# Shaping a nanobody against a ClpS domain

Our target was a ClpS core domain-containing adaptor protein from Bacteroidota, with this sequence: MDLNPEEQEIGKVDVLASKEHQIILHNDDVNTFDHVINCLIRYCEHTLEQAEQCAYIVHYKGKCVVKTGSFEDLEPRCTSLLKAGLSAELV

Our binder was a nanobody of 122 residues, which began as: QVQLVESGGALVQPGGSLRLSCAASGFTVSDYNMRWYRQAPGKEREWVATIARGLGLTAYEDSVKGRFTISRDDARNTVYLQMNSLKPEDTAVYYCAKQPRWGGGGGGYISWGQGTQVTVSS

The predicted pose of the binder on its target:
Amino acid sequence: MDLNPEEQEIGKVDVLASKEHQIILHNDDVNTFDHVINCLIRYCEHTLEQAEQCAYIVHYKGKCVVKTGSFEDLEPRCTSLLKAGLSAELV
Amino acid sequence: QVQLVESGGALVQPGGSLRLSCAASGFTVSDYNMRWYRQAPGKEREWVATIARGLGLTAYEDSVKGRFTISRDDARNTVYLQMNSLKPEDTAVYYCAKQPRWGGGGGGYISWGQGTQVTVSS
């Protein structure tokens, strides 16, 4: 991807200024597939296909990284997942 | 053997404060999402607050946000609920709950404590 110098410089500053974090969703079996999928679409901006794949991974593998980004972006998303009753954590 | 023992419930006047404790054994509280629920007479048990595993991010039901604070003391393996500005509608049995980390294909269950009664009346 060929970016102009200002966009590249802004991208460098963003990377240097923030530590990358992850939201991990864990399997808890108390939430339905439909509920998990809807939450991932709503709060993590997944497409339907991404949310279905993550729900499958969580169900059969025990956990899935559902979003990566800055603490500032992820904290409210993770809080929304927790409020929705999901077994989420921010690392 | 997983055990959760709630304590600290009392009769208190409106506007008062209480701190509930949930002493846990058989597991490490910081490894699990820990939650408080409450159940008023004749009503379904409702979620109140969660503290997430690891870093301990918190979330609250809208009617308690700003008044209740969930916290965790990892050295004592204990979860707390600090309740301020208590209202009559906060009257309920309060339950501590361990959210399961792995459910293995459905049918997993939240582990519950015995509950502690909070009554807010004049």
């Amino acid at each position: 991807m060929d970016l102009n110098p200002e966009e590249q410089e802004i991208g460098k500053v963003d990377v240097l200024a923030s530590k990358e974090h992850q939201i991990i969703l864990h399997n808890d079996d108390v939430n339905t597939f439909d509920h998990v999928i809807n939450c991932l679409i709503r709060y993590c901006e997944h497409t339907l296909e991404q949310a279905e794949q993550c729900a499958y991974i969580v169900h059969y593998k025990g956990k899935c990284v559902v979003k990566t980004g800055s603490f500032e972006d992820l904290e409210p998303r993770c809080t929304s997942l927790l409020k929705a009753g999901l077994s989420a954590e921010l690392v | 053997q997983v055990q959760l023992v709630e304590s600290g419930g009392a009769l208190v006047q409106p506007g008062g404060s209480l701190r509930l404790s949930c002493a846990a054994s058989g597991f490490t509280v910081s490894d699990y999402n820990m939650r408080w629920y409450r159940q008023a007479p004749g009503k379904e048990r409702e979620w109140v607050a969660t503290i997430a595993r690891g870093l301990g991010l918190t979330a609250y039901e809208d009617s308690v946000k700003g008044r209740f604070t969930i916290s965790r003391d990892d050295a004592r393996n204990t979860v707390y609920l600090q309740m301020n500005s208590l209202k009559p509608e906060d009257t309920a049995v309060y339950y501590c709950a361990k959210q399961p980390r792995w459910g293995g294909g459905g049918g997993g269950y939240i582990s519950w404590g015995q509950g502690t009664q909070v009554t807010v009346s004049s």

Let's get to know the site. The target offered helical residues E75, C78, T79, L82 and K83, strand residues H26 and A88 through V91, and loop residues D29, V30 and G85 through S87. Numbering is sequential along each chain, with no antibody scheme applied.

Every structure here, and every gain or loss, was computed rather than measured. Each variant was built on the best design so far and compared with it. The starting nanobody had no reliably modelled position on the target.

## The target strand and its neighboring loops

The first mutation, G54->N in CDR2, was computed to be favorable. The nanobody now took up a defined pose, with N54 hydrogen bonded to target E89. Glycine has no side chain, whereas the amide of asparagine can donate a hydrogen bond, so this added link plausibly helped to locate the loop. N54 was carried forward.

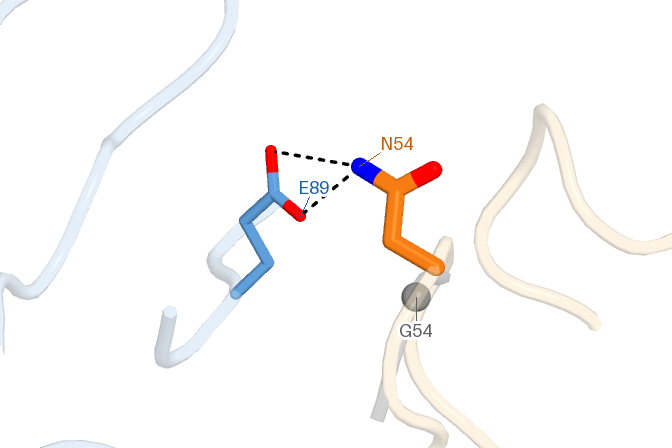
G54->N beside target E89, with the old side chain in gray, the new one in orange and target residues in blue. In every panel, a dashed line is a polar contact in that particular model; a bond that most other predictions lack is treated as absent in the text.

In CDR1, N33->F was predicted to be harmful. Binder N33 had made a hydrogen bond to the backbone of target A88, and with phenylalanine the pose became uncertain. A phenyl ring cannot replace that bond, and it may also have been too bulky so near the strand. N33 stayed.

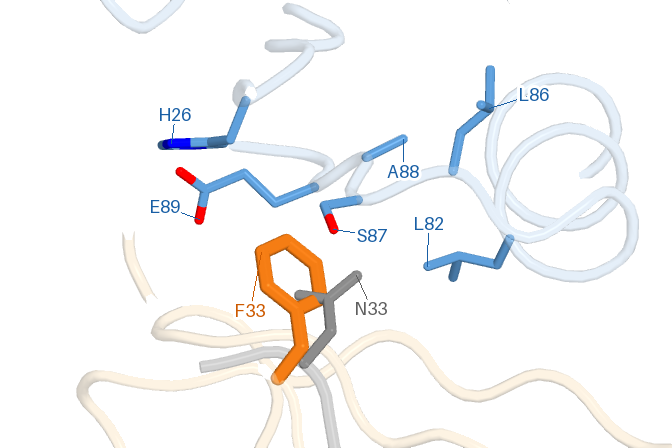
N33->F with target H26, L82 and L86 through E89.

Next came Q99->E, W102->Y and I110->E, all in CDR3, which together were predicted to be helpful. Binder Q99 had hydrogen bonded to target D28, S87 and the backbone of G85, while E99 kept only the bond to S87. W102 had shared a backbone hydrogen bond with target N27 and rested against N27, K61 and G62, and I110 had leaned on target V30. Neither replacement held a lasting contact.

Elsewhere, binder P100 left target D28 and V30, and binder R53 gained a hydrogen bond to target S87. With so much contact lost, the gain is hard to explain, and no single mutation can take the credit. All three entered the best design so far.

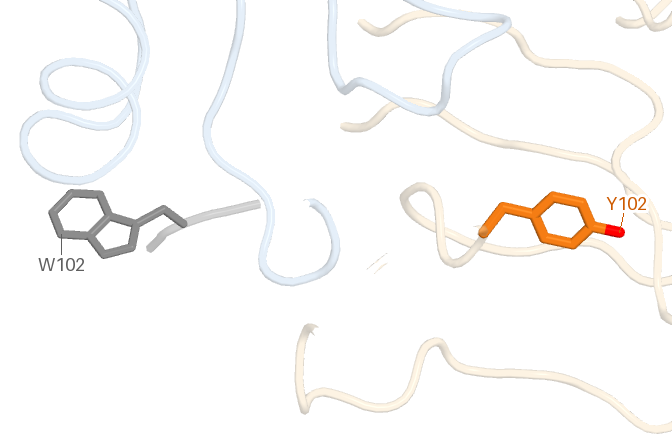
W102->Y, with the old binder laid onto the new pose and no target residue near enough to draw.

## From the helix face to the polar patch

Back in CDR2, L57->Y was computed to be strongly unfavorable. Binder L57 had nestled against target E75, C78, L82 and L90, a largely nonpolar patch where helix meets strand. Tyrosine left no dependable pose, perhaps because its long, rigid ring and hydroxyl did not fit where leucine had. Leucine was retained.

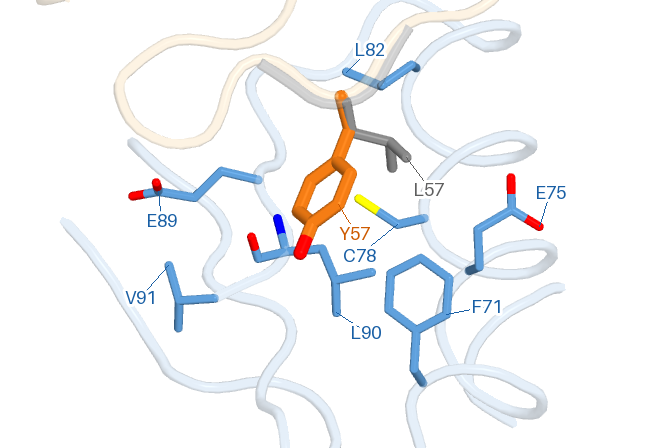
L57->Y laid onto the earlier design's pose, among target residues including E75, C78, L82 and L90.

The CDR3 mutation E99->K was predicted to be very harmful. Binder E99 had hydrogen bonded to target S87, and the lysine variant could not be placed with confidence. Lysine is longer and positively charged, and its side chain cannot accept a hydrogen bond. Both glutamine and glutamate can, which may be why they suited this spot. E99 remained.

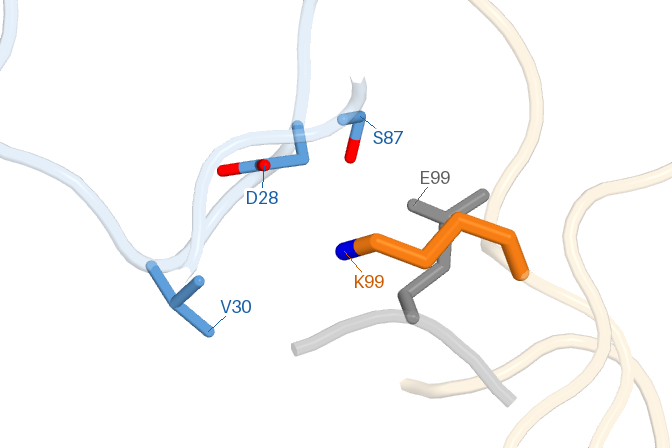
E99->K near target D28, V30 and S87.

A variant combining A52->V and R53->L in CDR2 with R101->H in CDR3 was computed to be highly unfavorable, and was dropped. Binder A52 had sat against target L82 and E89. R53 had hydrogen bonded to target H26 and S87 while lying along H26 and E89, and R101 had no regular partner. Afterwards there was no clear pose. Losing the bonds of R53 or crowding position 52 could each account for that, but the effects cannot be separated here.

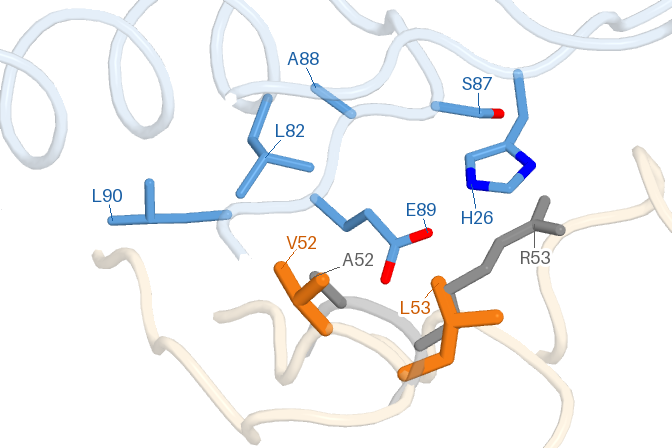
A52->V and R53->L with target H26, L82 and S87 through L90.

For N54->V in CDR2, the predicted effect was very harmful. The hydrogen bond to target E89 was no longer available, and the nanobody's placement became unreliable. Valine is close to asparagine in size, but it is nonpolar and branches near the backbone, so it may also have disturbed the shape of the loop. Asparagine was kept.

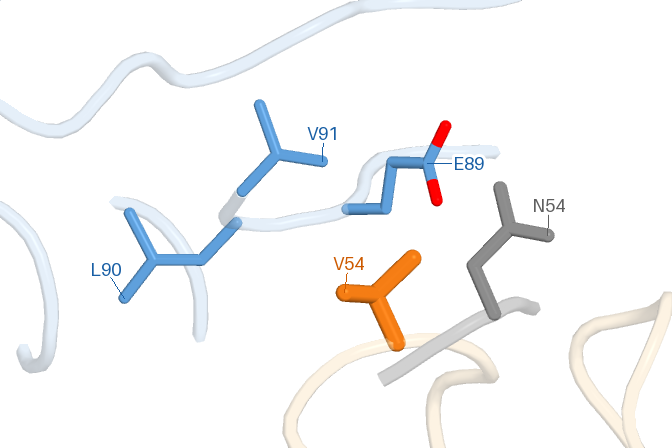
N54->V beside target E89, L90 and V91.

Then L57->Y in CDR2 was joined by G105->I and G106->Y in CDR3, a set computed to be strongly unfavorable. Binder G105 had made no lasting contact, G106 had only grazed target D29, and L57 had occupied the patch between helix and strand. No convincing pose emerged, and the set was discarded. Since L57->Y alone had done similar damage, we learn little about the two glycines.

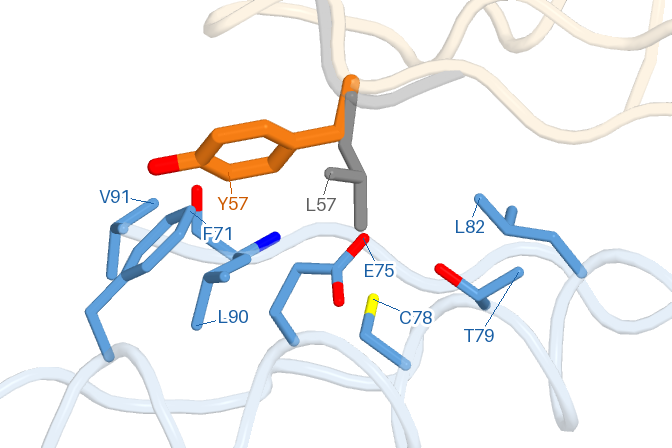
L57->Y from this variant laid onto the earlier design's pose, near target residues including C78, T79, L82 and L90.

## Along the strand from A88 to V91

D31->S in CDR1, together with the reversions N54->G and E110->I, was predicted to be harmful. Binder position 31 had no stable contact either way, and I110 just brushed target V30. G54 gave up the hydrogen bond to target E89, and the pose shifted. Binder R53 traded its hydrogen bonds to target H26 and S87 for a salt bridge with E89, binder A52 lost touch with E89, and binder Y102 settled against H26.

The result fits a role for N54 in holding the loop in register, although three residues changed at once. None of these mutations was kept.

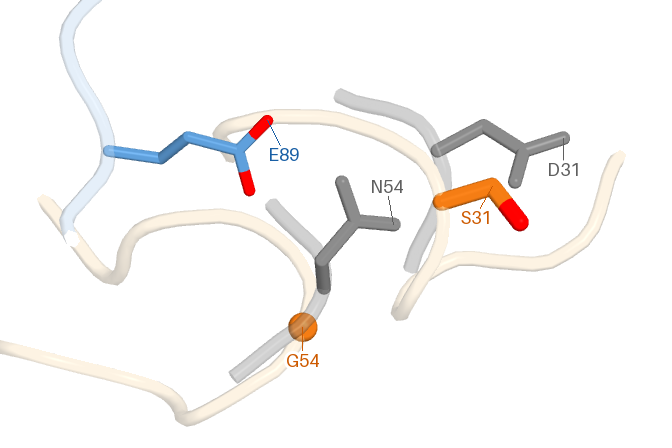
N54->G and D31->S, with target E89.

Also in CDR1, N33->L was computed to be unfavorable. Leucine lay against target S87, but the hydrogen bond to the backbone of A88 was gone. Binder A59 picked up a contact with target K83, while binder A52 lost its contact with E89. Both nonpolar replacements of N33 had now fared worse, suggesting that its backbone bond was worth more than added packing. N33 stayed in place.

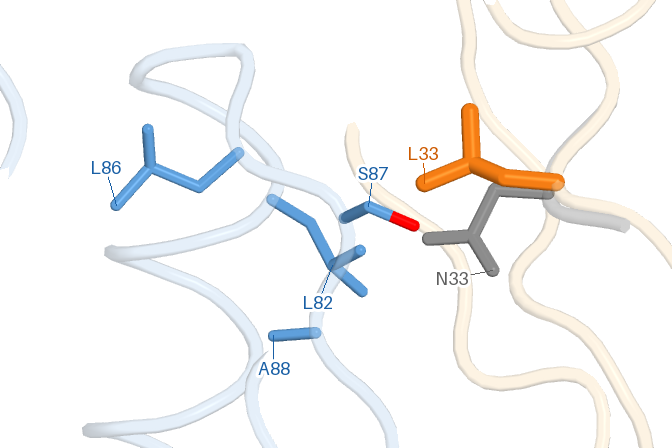
N33->L with target L82, L86, S87 and A88.

The CDR2 mutation A52->M was predicted to be severely harmful. Alanine's methyl group had fitted against target L82 and E89, whereas methionine produced no trustworthy pose. Both side chains are nonpolar, so lack of room is the likelier reason, and the earlier variant containing V52 is consistent with that. Alanine was retained.

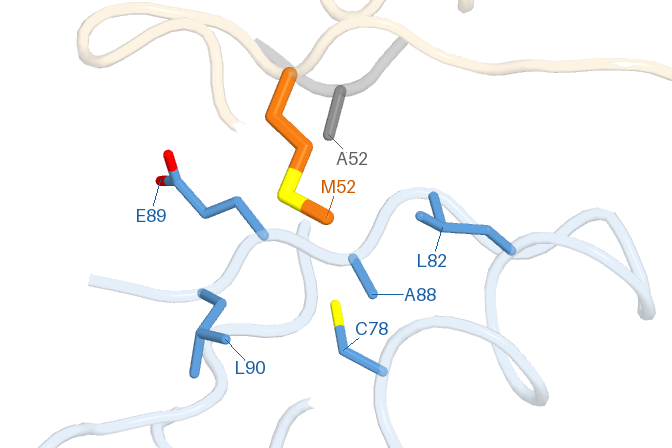
A52->M among target C78, L82, A88, E89 and L90.

Taken together, N54->G and L55->R in CDR2 and E110->I in CDR3 were computed to be very unfavorable, and were set aside. Binder N54 had bonded to target E89, L55 had rested on target V91, and E110 had no steady partner. This time the pose was unresolved. The same two reversions had cost less alongside D31->S, which hints that a charged arginine was a poor match for the nonpolar V91.

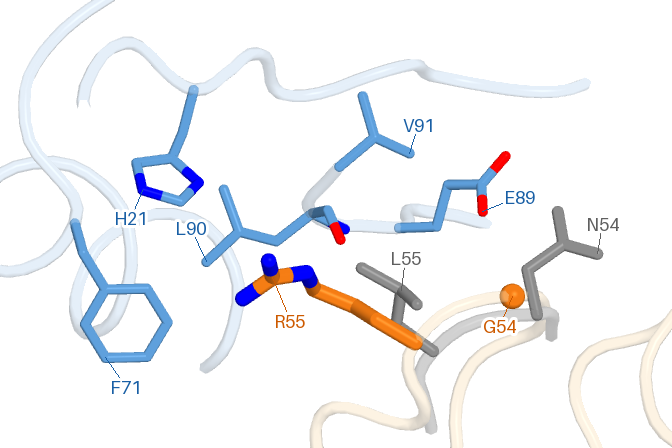
L55->R and N54->G with target H21, F71 and E89 through V91.

## The CDR2 footprint and the CDR3 edge

L57->R, in CDR2, was predicted to be highly harmful. Leucine's contacts with target E75, C78, L82 and L90 gave way to an uncertain pose. You might expect arginine to pair with E75, but the rest of that patch was nonpolar, and burying a long, charged side chain there was probably costly. L57 remained.

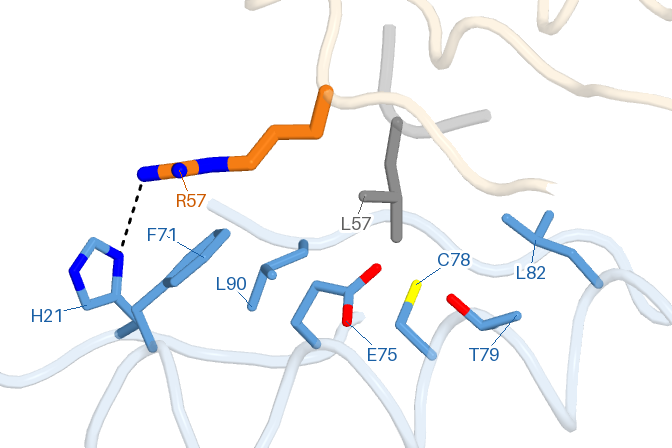
L57->R among target residues including E75, C78, L82 and L90.

In the same loop, R53->K was computed to be strongly unfavorable. Arginine had hydrogen bonded to target H26 and S87 and pressed against H26 and E89. Lysine preserved the charge, yet gave no reliable pose. The position therefore seemed to need arginine's flat guanidinium group, which can donate hydrogen bonds in several directions. R53 was kept.

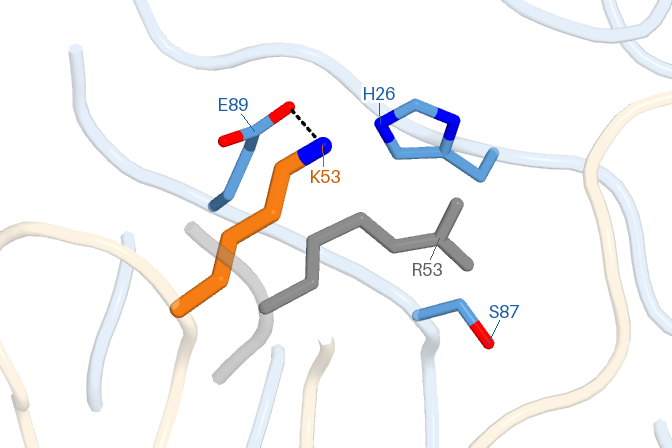
R53->K beside target H26, S87 and E89.

Over in CDR3, R101->I was predicted to be very helpful. Arginine had held no persistent contact, and isoleucine only skimmed target V30, while binder A59 gained a contact with target T79. Those small changes do not explain so large a gain. Removing an unpartnered charge or restraining the loop may have contributed, but that is conjecture. This variant became the best design so far.

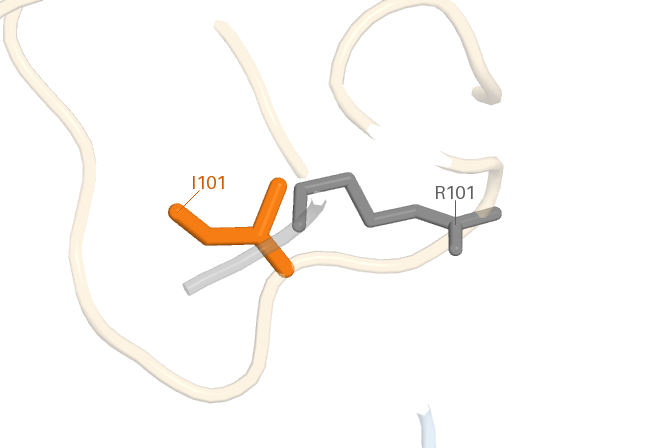
R101->I, with the old binder overlaid on the new pose and no target residue within drawing range.

The CDR2 combination N54->H, L55->Y and L57->M was computed to be markedly unfavorable, a large loss. H54 made only glancing contact with target E89, L90 and V91, in place of the hydrogen bond to E89. Y55 met target F71 and L90 instead of V91, and M57 kept target C78 and L90 but exchanged E75 for T79.

The pose moved as well. Binder R53 left target H26 and formed a salt bridge with E89, and binder A52 lost its contact with E89. As before, that salt bridge accompanied a poorer design, suggesting that it could not make up for the displaced contacts. No one mutation can be blamed, and none was adopted.

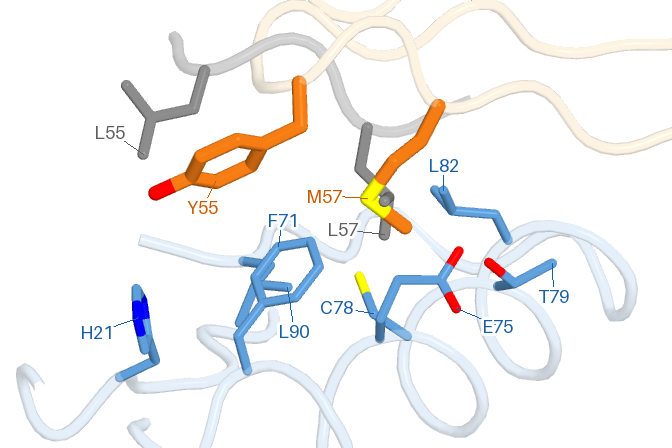
L57->M and L55->Y with target residues including F71, C78, T79 and L90.

Further along CDR2, A59->R was predicted to be very harmful. Alanine had lain against target T79 and L82, and with arginine the nanobody found no well-defined position. The helix probably came too close to leave room for a large, charged side chain. A59 stayed.

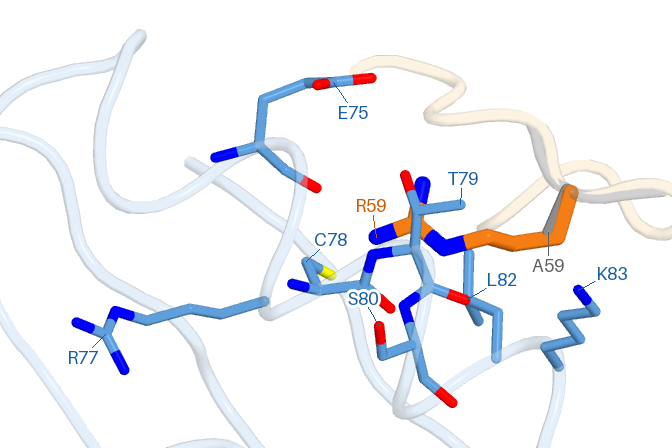
A59->R laid onto the earlier design's pose, beside target residues including T79, L82 and K83.

## The whole interface

The best design overall was the variant that introduced R101->I, and it also carried G54->N, Q99->E, W102->Y and I110->E. It was computed to be far more favorable than the start, with a confidently predicted interface.

Its sequence was: QVQLVESGGALVQPGGSLRLSCAASGFTVSDYNMRWYRQAPGKEREWVATIARNLGLTAYEDSVKGRFTISRDDARNTVYLQMNSLKPEDTAVYYCAKEPIYGGGGGGYESWGQGTQVTVSS

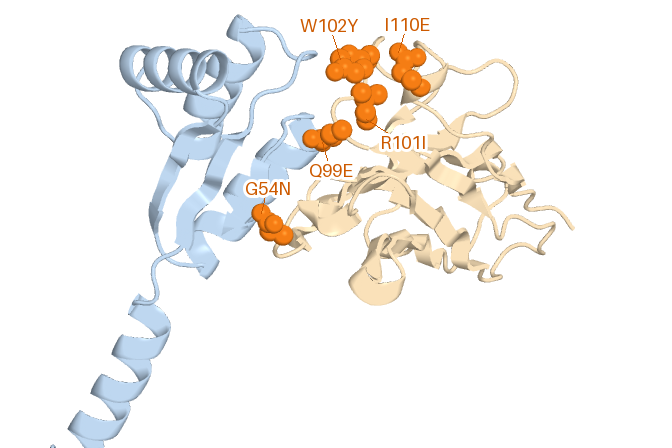
The final complex, with the target in pale blue, the binder in pale orange and side chains that differ from the start as orange spheres.

So what did this target want from a binder? The predictions favored a closely fitting CDR2, with small alanines at 52 and 59 against target L82, and leucines at 55 and 57 covering target V91 and the patch around C78 and L90. Between them, they favored arginine at 53 for target H26 and S87, and asparagine at 54 for target E89.

Around that core, the predictions favored asparagine at 33 for the backbone of target A88, a hydrogen bond acceptor at 99 for target S87, and isoleucine over arginine at 101, though contacts gave little reason why. In the final model, binder R35 also bonded to the backbone of target G85, while framework W47 lay against target K83 and framework D62 formed a salt bridge with it. Those three were never varied.

The predictions argued against extra bulk at 52 and 59, tyrosine or arginine at 57, lysine at 53 or 99, nonpolar replacements for either asparagine, and probably a charge at 55. They favored compact nonpolar side chains where the surfaces met closely, with well-matched hydrogen bonds alongside.